The target is a DUF2750 domain-containing protein from Streptomycetaceae: MGSSFYVHADSRDGGPAWAFTRAELAAALTAHWPGASVADSVEGWAEILVEVEPGQWAELSYNLRGRAFSFEDREPWSAPLTVLHTVLRDLAPDVPVVWWPDFDAVLEPFDLAADLSAVLDAFGA

The starting binder is a nanobody of 115 residues: QLQLVESGGGLVQAGGSMRLSCAASRNIDIFFMGWHRQAPGKQRELVAKIVFGRTDYADSVKGRFTISRDNTKNTVYLQMNSLKVEDTAVYYCAAIDTEEVRYYWGQGTQVTVSS

Predicted complex (target, then binder):
């Protein structure tokens, strides 16, 4: 089975939720990558495609109902993580974030305040 | 708070079929849902998942197992066809509440496939 990673606001114990809209997400993406593509799909999914560097593509999904990002556990992880680190710092810099692999019982912090390299190292551990 | 109760397990001959059900105590519309299994002496493994209409399966069960859900009944199903002895395990329903990002597990149901 191909594994996925999920990224969500840390709403445990009544923590804050993300307040940004689909339109605000799309605007943040295109502000950083003018060629970014955001396409609606079934069941509230939005499909995100971003060329973060020449020849390096990030493919992510965002579910509007679940307010969760998803991307496949496959190299290079740096591409989707670059997108998430960038746009979440714009859209919700003060909202704590967690990530987890497919149905793992352990939630890991996604530290938006850390440099991207530190975030990448945490995922690589 | 969510309770998950699995049912439908039992003894079945190899080549047979069985359908597991996972009844949730409340609406599961915004939940990530999945089935795991644990055979004796092995680690628990994800078998099938359904995440807002998207389904995926472990390679060992692709083409034989189908996950589905009925939100009007707050129930998730696992249809298991062409069963093999190696499918013998305790099957667990699992859910992730996307509002509070909390994991929930059922107590499991035994599936035994005899040759």

The site combines target strands bearing Y6, H8, W45, E47 and W100 with loops bearing M1, E43, R65, D102, F103 and L107, so it presents aromatic rings interspersed with charges. Numbering runs sequentially along each chain and follows no antibody scheme.

Every structure and outcome here comes from computation, with no assay behind it. Each variant is built on the incumbent, the best design so far, and compared with it.

## Variant 1: E100T

Problem: Binder E100, in CDR3, only grazes target S11 and R12. Is the E100T variant predicted to be a poorer binder than the starting design?

Solution: No, it is predicted to bind better and becomes the incumbent. T100 grazes the same target pair, so the contacts do not explain the gain.

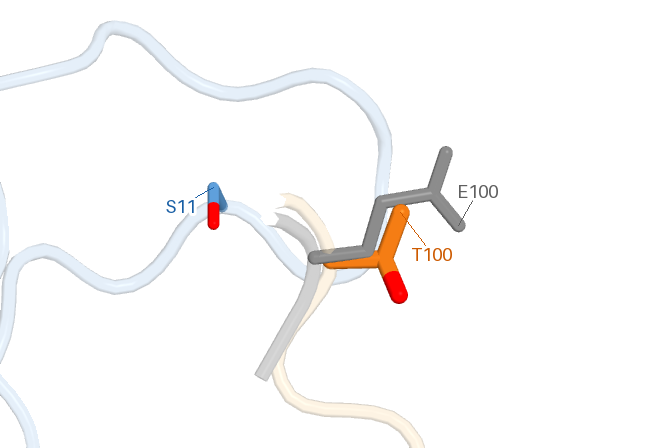
E100T beside target S11, with the old side chain gray, the new one orange and the target's residues blue. The close-ups each come from a single predicted structure, whose polar contacts are dashed; the description keeps to bonds found in a majority of the models.

## Variant 2: F31E and Y103R

Problem: Binder F31, in CDR1, has no lasting target contact. Binder Y103, in CDR3, rests against target F103 and A105 and hydrogen-bonds to the former's backbone. What's the predicted verdict on F31E with Y103R?

Solution: Favorable: much stronger predicted binding, and both swaps carry forward. E31 forms a salt bridge with target R65, while R103 keeps the hydrogen bond and the contact with target A105. The new charge pair is a plausible cause, but neither swap is tested alone.

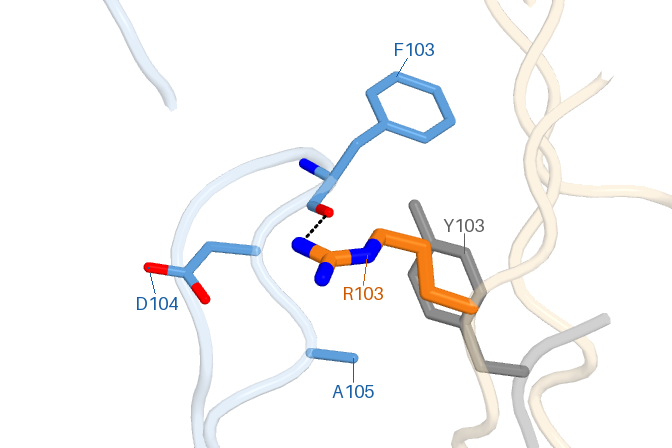
Y103R with target F103, D104 and A105.

## Variant 3: F32Y and R103F

Problem: Binder F32, in CDR1, nestles among target Y6, W100 and F103. Binder R103 touches target A105 and bonds to the target F103 backbone. Is F32Y with R103F expected to weaken or strengthen binding?

Solution: Predicted binding weakens greatly. Y32 adds hydrogen bonds to target W100 and the D102 backbone, while the binder's new F103 trades its hydrogen bond for wider nonpolar contact. Burying a hydroxyl or losing that bond may outweigh the additions.

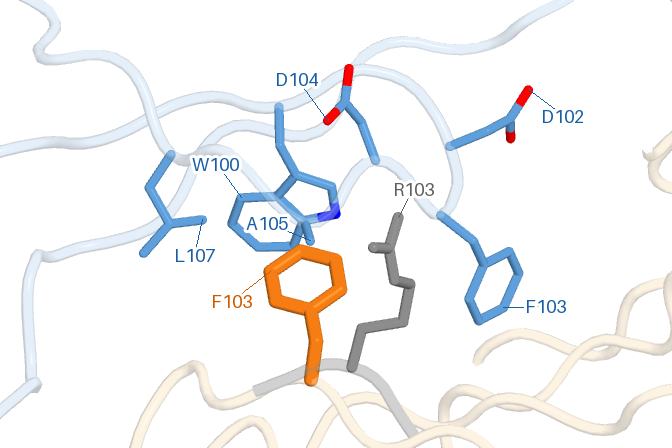
Binder swap R103F with target W100, F103, A105 and L107.

## Variant 4: F52I and Y57R

Problem: In CDR2, binder F52 lies against target W45, N63 and G66, its backbone bonding to W45 and R65. Binder Y57 shares a backbone hydrogen bond with target M1. Claim: F52I with Y57R is a better predicted binder than the incumbent. Agree or disagree?

Solution: Disagree; it is predicted to bind far worse. I52 keeps target W45 and N63 but loses R65 and G66, and R57 only brushes target M1. Isoleucine probably covers this patch less well than a flat ring, though either swap could be responsible.

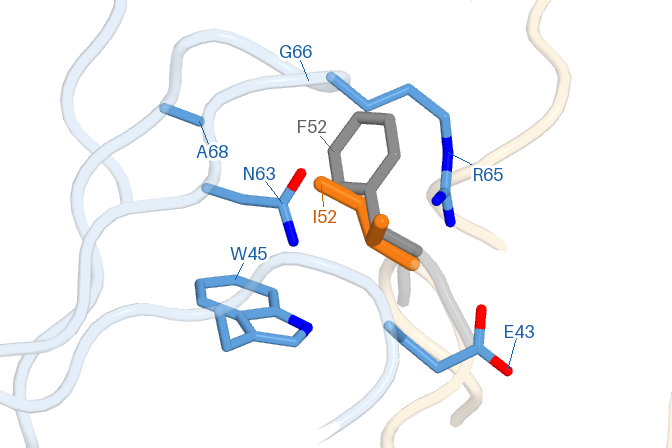
F52I with target W45, N63, R65 and G66.

## Variant 5: A58T

Problem: Binder A58, in CDR2, has only glancing contact with target M1. Does modelled binding survive A58T intact?

Solution: Yes, modelled binding is about the same, and the incumbent stays. T58 is just as peripheral, which suggests room for a small polar group but nothing for it to gain.

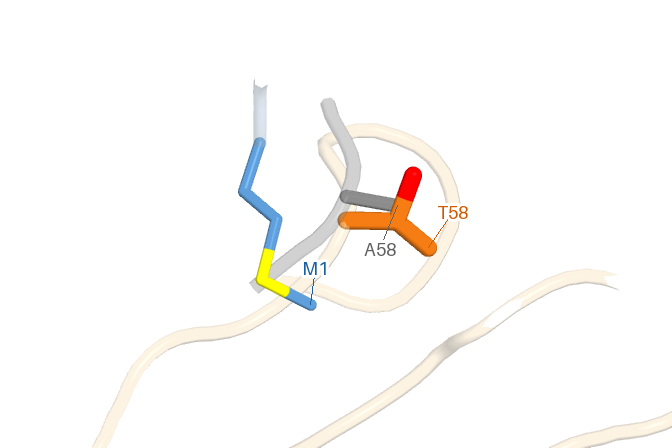
A58T beside target M1.

## Variant 6: T98S

Problem: Binder T98, in CDR3, skims target H8 and S11. Is the T98S variant a poorer predicted binder than the incumbent?

Solution: No, it is predicted to be equivalent, and T98 stays. The S98 backbone gains a hydrogen bond to target H8, while binder F52 loses its bond to target R65. Threonine's methyl group seems to matter little.

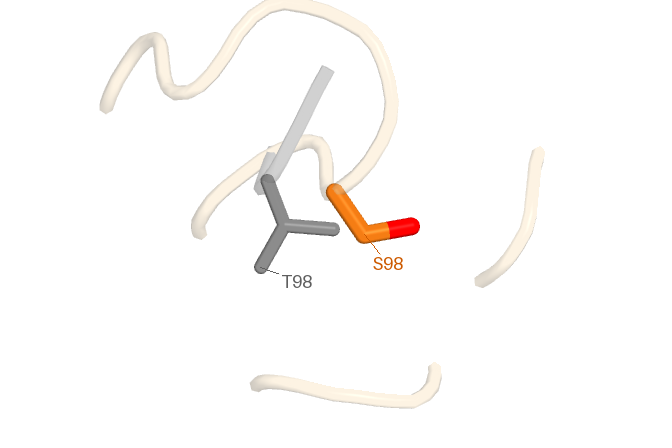
T98S, with no target residue near enough to draw.

## Variant 7: M33W and V51F

Problem: Binder M33, in CDR1, grazes target F103. Binder V51, in CDR2, contacts target Y6 and W45, and its backbone bonds to W45. What's the computed verdict on M33W with V51F?

Solution: Unfavorable: weaker computed binding. W33 still only grazes the target. F51 keeps both neighbors but loses the backbone bond, and binder R54 loses its bond to target S70. Extra bulk at either position may displace CDR2.

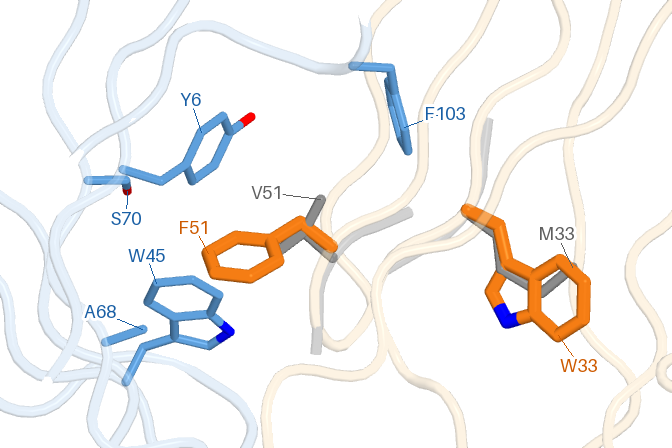
V51F and M33W with target Y6, W45, S70 and F103.

## Variant 8: M33G and G53V

Problem: Binder M33 lightly touches target F103, and binder G53, in CDR2, just reaches target E43 and R65. Does M33G with G53V weaken or strengthen predicted binding?

Solution: It weakens sharply in the prediction. V53 leans on target E43, but binder V51 and F52 lose their backbone bonds to target W45, and binder K49 its bond to target S4. Removing one glycine and introducing another could each disturb the binder's shape.

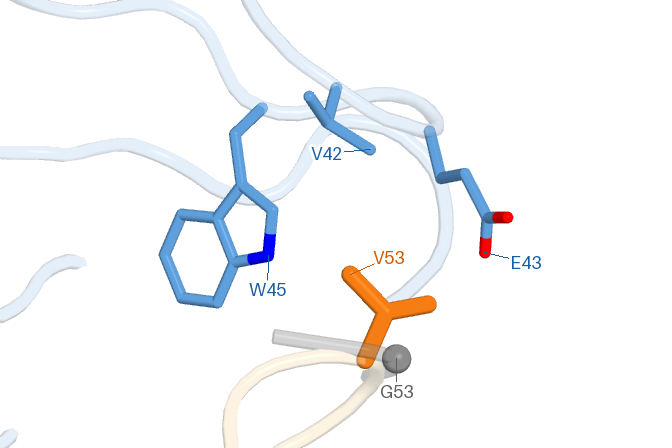
G53V with target V42, E43 and W45.

## Variant 9: G53K

Problem: Binder G53 sits at the fringe of target E43 and R65. Claim: G53K is predicted to bind better than the incumbent. Agree or disagree?

Solution: Disagree; predicted binding is far worse. K53 meets target E43 without forming a salt bridge, and backbone bonds from binder V51 to target W45 and binder F52 to target R65 disappear. The loop may need backbone angles that glycine adopts most easily.

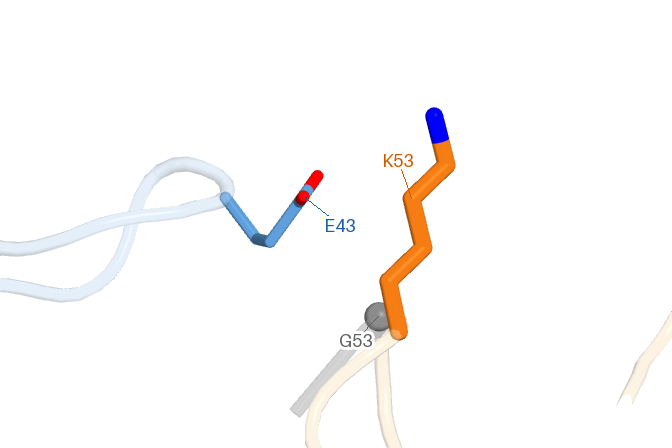
G53K beside target E43.

## Variant 10: F52E

Problem: Binder F52 covers target W45, N63 and G66, with backbone bonds to W45 and R65. Does predicted binding survive F52E intact?

Solution: No, predicted binding weakens drastically. The modelled arrangement is too uncertain to assign new contacts. Replacing a ring that lies against tryptophan with a carboxylate probably sacrifices nonpolar packing and puts a charge where water is scarce.

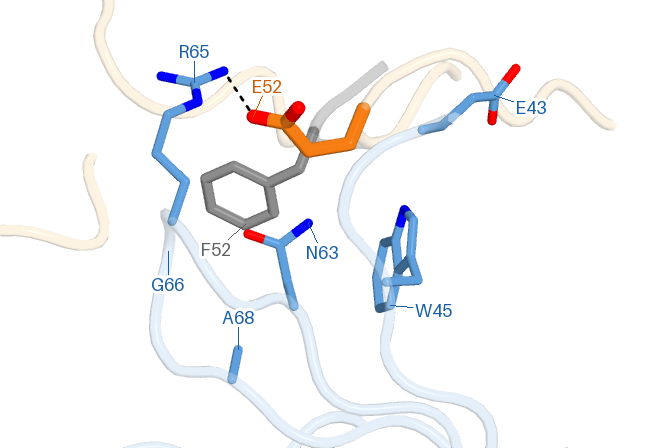
F52E with target E43, W45, N63 and R65.

## Variant 11: G53R and R54K

Problem: Binder G53 skims target E43 and R65. Its neighbor R54 rests on target W45, forms a salt bridge with E47 and hydrogen-bonds to S61 and S70. Is G53R with R54K a poorer predicted binder than the incumbent?

Solution: Yes, it is predicted to be far poorer. R53 pairs with target E43 but approaches the positive R65, and K54 retains only its contact with target W45. Lysine probably cannot reproduce arginine's branched bonding network, though losing the glycine may be enough.

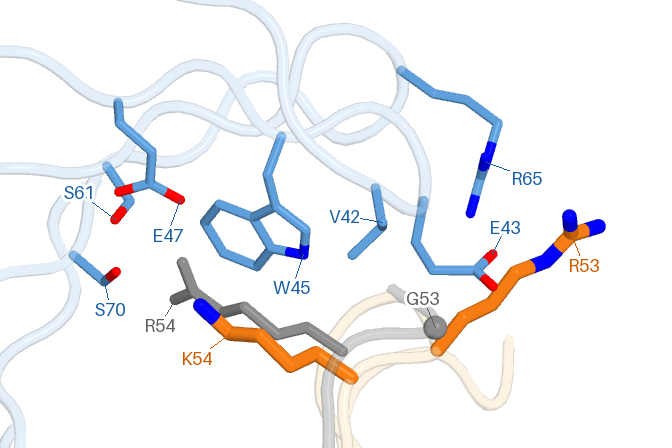
G53R and R54K with target E43, W45, E47, S61, R65 and S70.

## Variant 12: G53N

Problem: Binder G53 makes only faint contact with target E43 and R65. What's the predicted verdict on G53N?

Solution: Unfavorable: weaker predicted binding. N53 hydrogen-bonds to target W45 and the E43 backbone, but binder V51 and F52 lose their own backbone bonds to W45. Asparagine tolerates glycine-like angles fairly well, which may explain why it costs less than lysine.

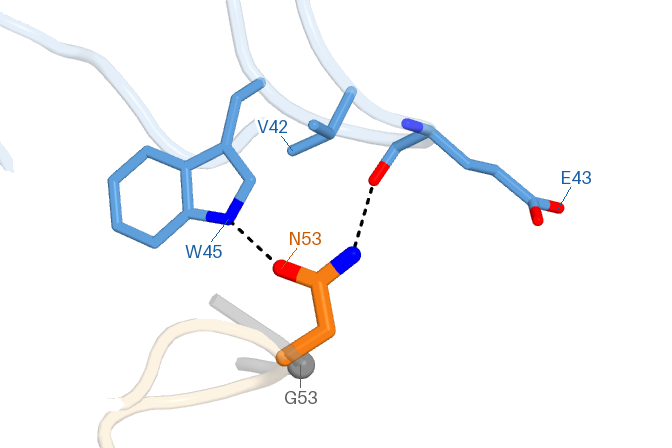
G53N with target V42, E43 and W45.

## Variant 13: D56G

Problem: Binder D56, in CDR2, lies against target M1. Is D56G expected to weaken or strengthen binding?

Solution: It is expected to weaken binding greatly. G56 hardly reaches target M1, and binder R69 now sits near the like-charged target R65. Lost packing and a more flexible backbone may both contribute.

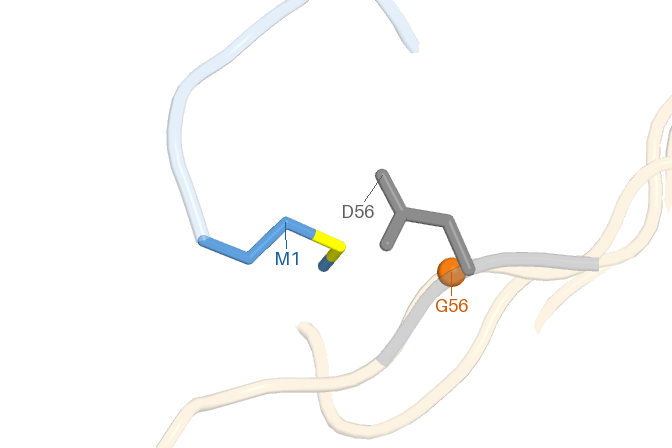
D56G beside target M1.

## Variant 14: F32W and T100L

Problem: Binder F32 contacts target Y6, W100 and F103, while binder T100 brushes target R12. Claim: F32W with T100L is a better modelled binder than the incumbent. Agree or disagree?

Solution: Disagree; modelled binding is far worse. Binder W32 and A94 both lose contact with target F103, while L100 remains peripheral. The larger ring may fit the aromatic cluster badly, although its effect is not isolated.

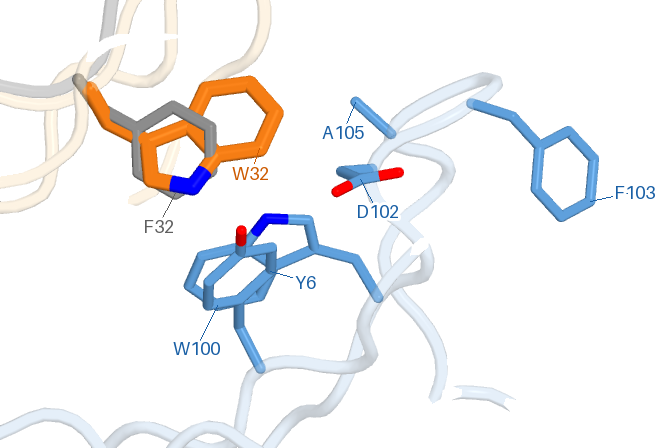
F32W with target Y6, W100 and F103.

## Variant 15: M33L

Problem: Binder M33 scarcely meets target F103. Does computed binding survive M33L intact?

Solution: No, computed binding weakens. L33 makes the same faint contact. Binder F52 loses its backbone bond to target R65, but that also happens harmlessly with T98S, so the contacts leave this result unexplained.

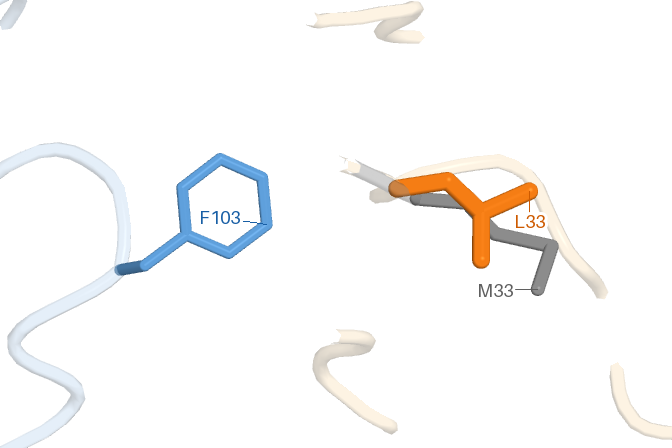
M33L beside target F103.

## Variant 16: I96L and R103Y

Problem: Binder I96, in CDR3, presses against target W100 and F103. Binder R103 touches target A105 and bonds to the target F103 backbone. Is I96L with R103Y a poorer predicted binder than the incumbent?

Solution: Yes, a poorer predicted binder. Y103 keeps the hydrogen bond and adds packing against target F103, but binder L96 and A94 lose that ring. Isoleucine's branching may fit better, though the restored tyrosine could also be responsible.

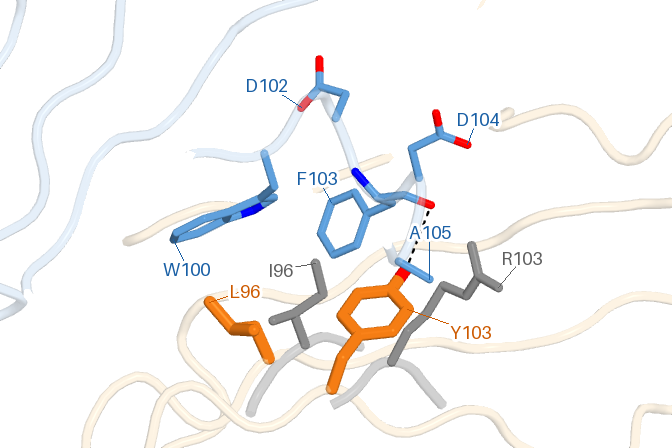
I96L and R103Y with target W100, F103 and A105.

## Variant 17: G53Y

Problem: Binder G53 lies just within reach of target E43 and R65. What's the modelled verdict on G53Y?

Solution: Unfavorable: much weaker modelled binding. Y53 rests on target E43, but binder V51 loses its backbone bond to target W45, as with every G53 replacement tried. Such different side chains sharing one defect suggests a problem of loop geometry.

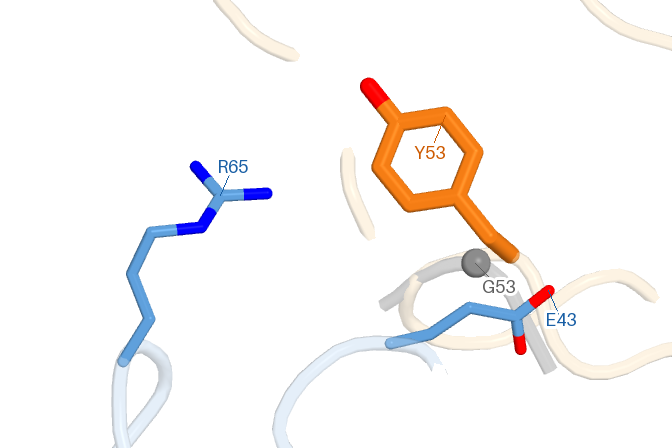
G53Y with target E43 and R65.

## Variant 18: V101L

Problem: Binder V101, in CDR3, contacts target R12, W100 and L107. Does V101L weaken or strengthen predicted binding?

Solution: It strengthens predicted binding, and this variant becomes the incumbent. L101 keeps those partners and also reaches target H8. Binder R103 gains contact with target L107 while losing its bond to the target F103 backbone. The longer nonpolar side chain probably fills the space more fully.

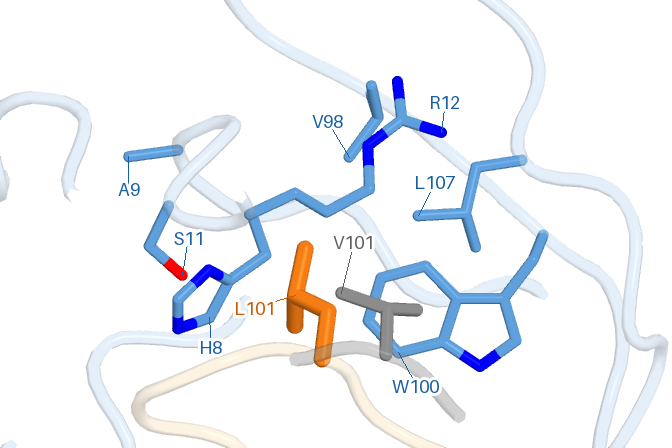
V101L with target H8, R12, W100 and L107.

## Variant 19: F52N and A94Y

Problem: Binder F52 now lies against target W45, N63, R65 and G66, and binder A94, in CDR3, touches target F103. Claim: F52N with A94Y is predicted to bind better than the incumbent. Agree or disagree?

Solution: Disagree; it is predicted to bind far worse. N52 gains hydrogen bonds to target N63 and the E43 and G44 backbones but loses R65 and G66. Y94 finds no stable partner, and binder F32, H36 and L46 all lose target F103. Tyrosine may crowd that ring out, and removing binder F52 may add to the cost.

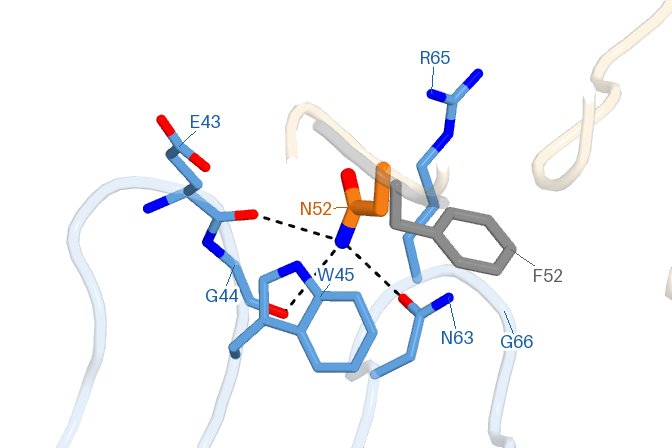
F52N with target E43, G44, W45 and N63.

## The final design and the target's preferences

The best design carries F31E, E100T, V101L and Y103R, and is predicted to bind far better than the start, with a confidently modelled interface.

Its sequence is: QLQLVESGGGLVQAGGSMRLSCAASRNIDIEFMGWHRQAPGKQRELVAKIVFGRTDYADSVKGRFTISRDNTKNTVYLQMNSLKVEDTAVYYCAAIDTETLRRYWGQGTQVTVSS

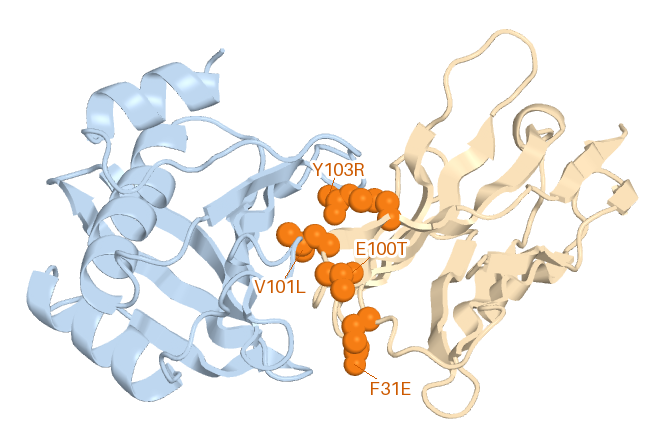
The final complex, with the target pale blue, the binder pale orange and side chains that differ from the start as orange spheres.

The predictions favor a snug nonpolar surround for target W100 and F103, supplied by binder F32, H36, L46, A94 and I96, with leucine preferred to valine at binder position 101. Around target W45, they favor a compact V51, an aromatic F52 and glycine at 53 in the binder's CDR2.

They also favor complementary charges: binder E31 with target R65, binder K49 with target D102, and binder R54 with target E47. Binder M33 and D56 are best retained, and threonine is preferred to glutamate at 100, while positions 58 and 98 tolerate the small swaps tried.

The predictions argue against any side chain at binder position 53 and against removing the ring at 52. Paired swaps also suggest avoiding extra bulk at binder positions 32, 51 and 94. New hydrogen bonds do not appear to repay the loss of aromatic packing or of the backbone bonds to target W45.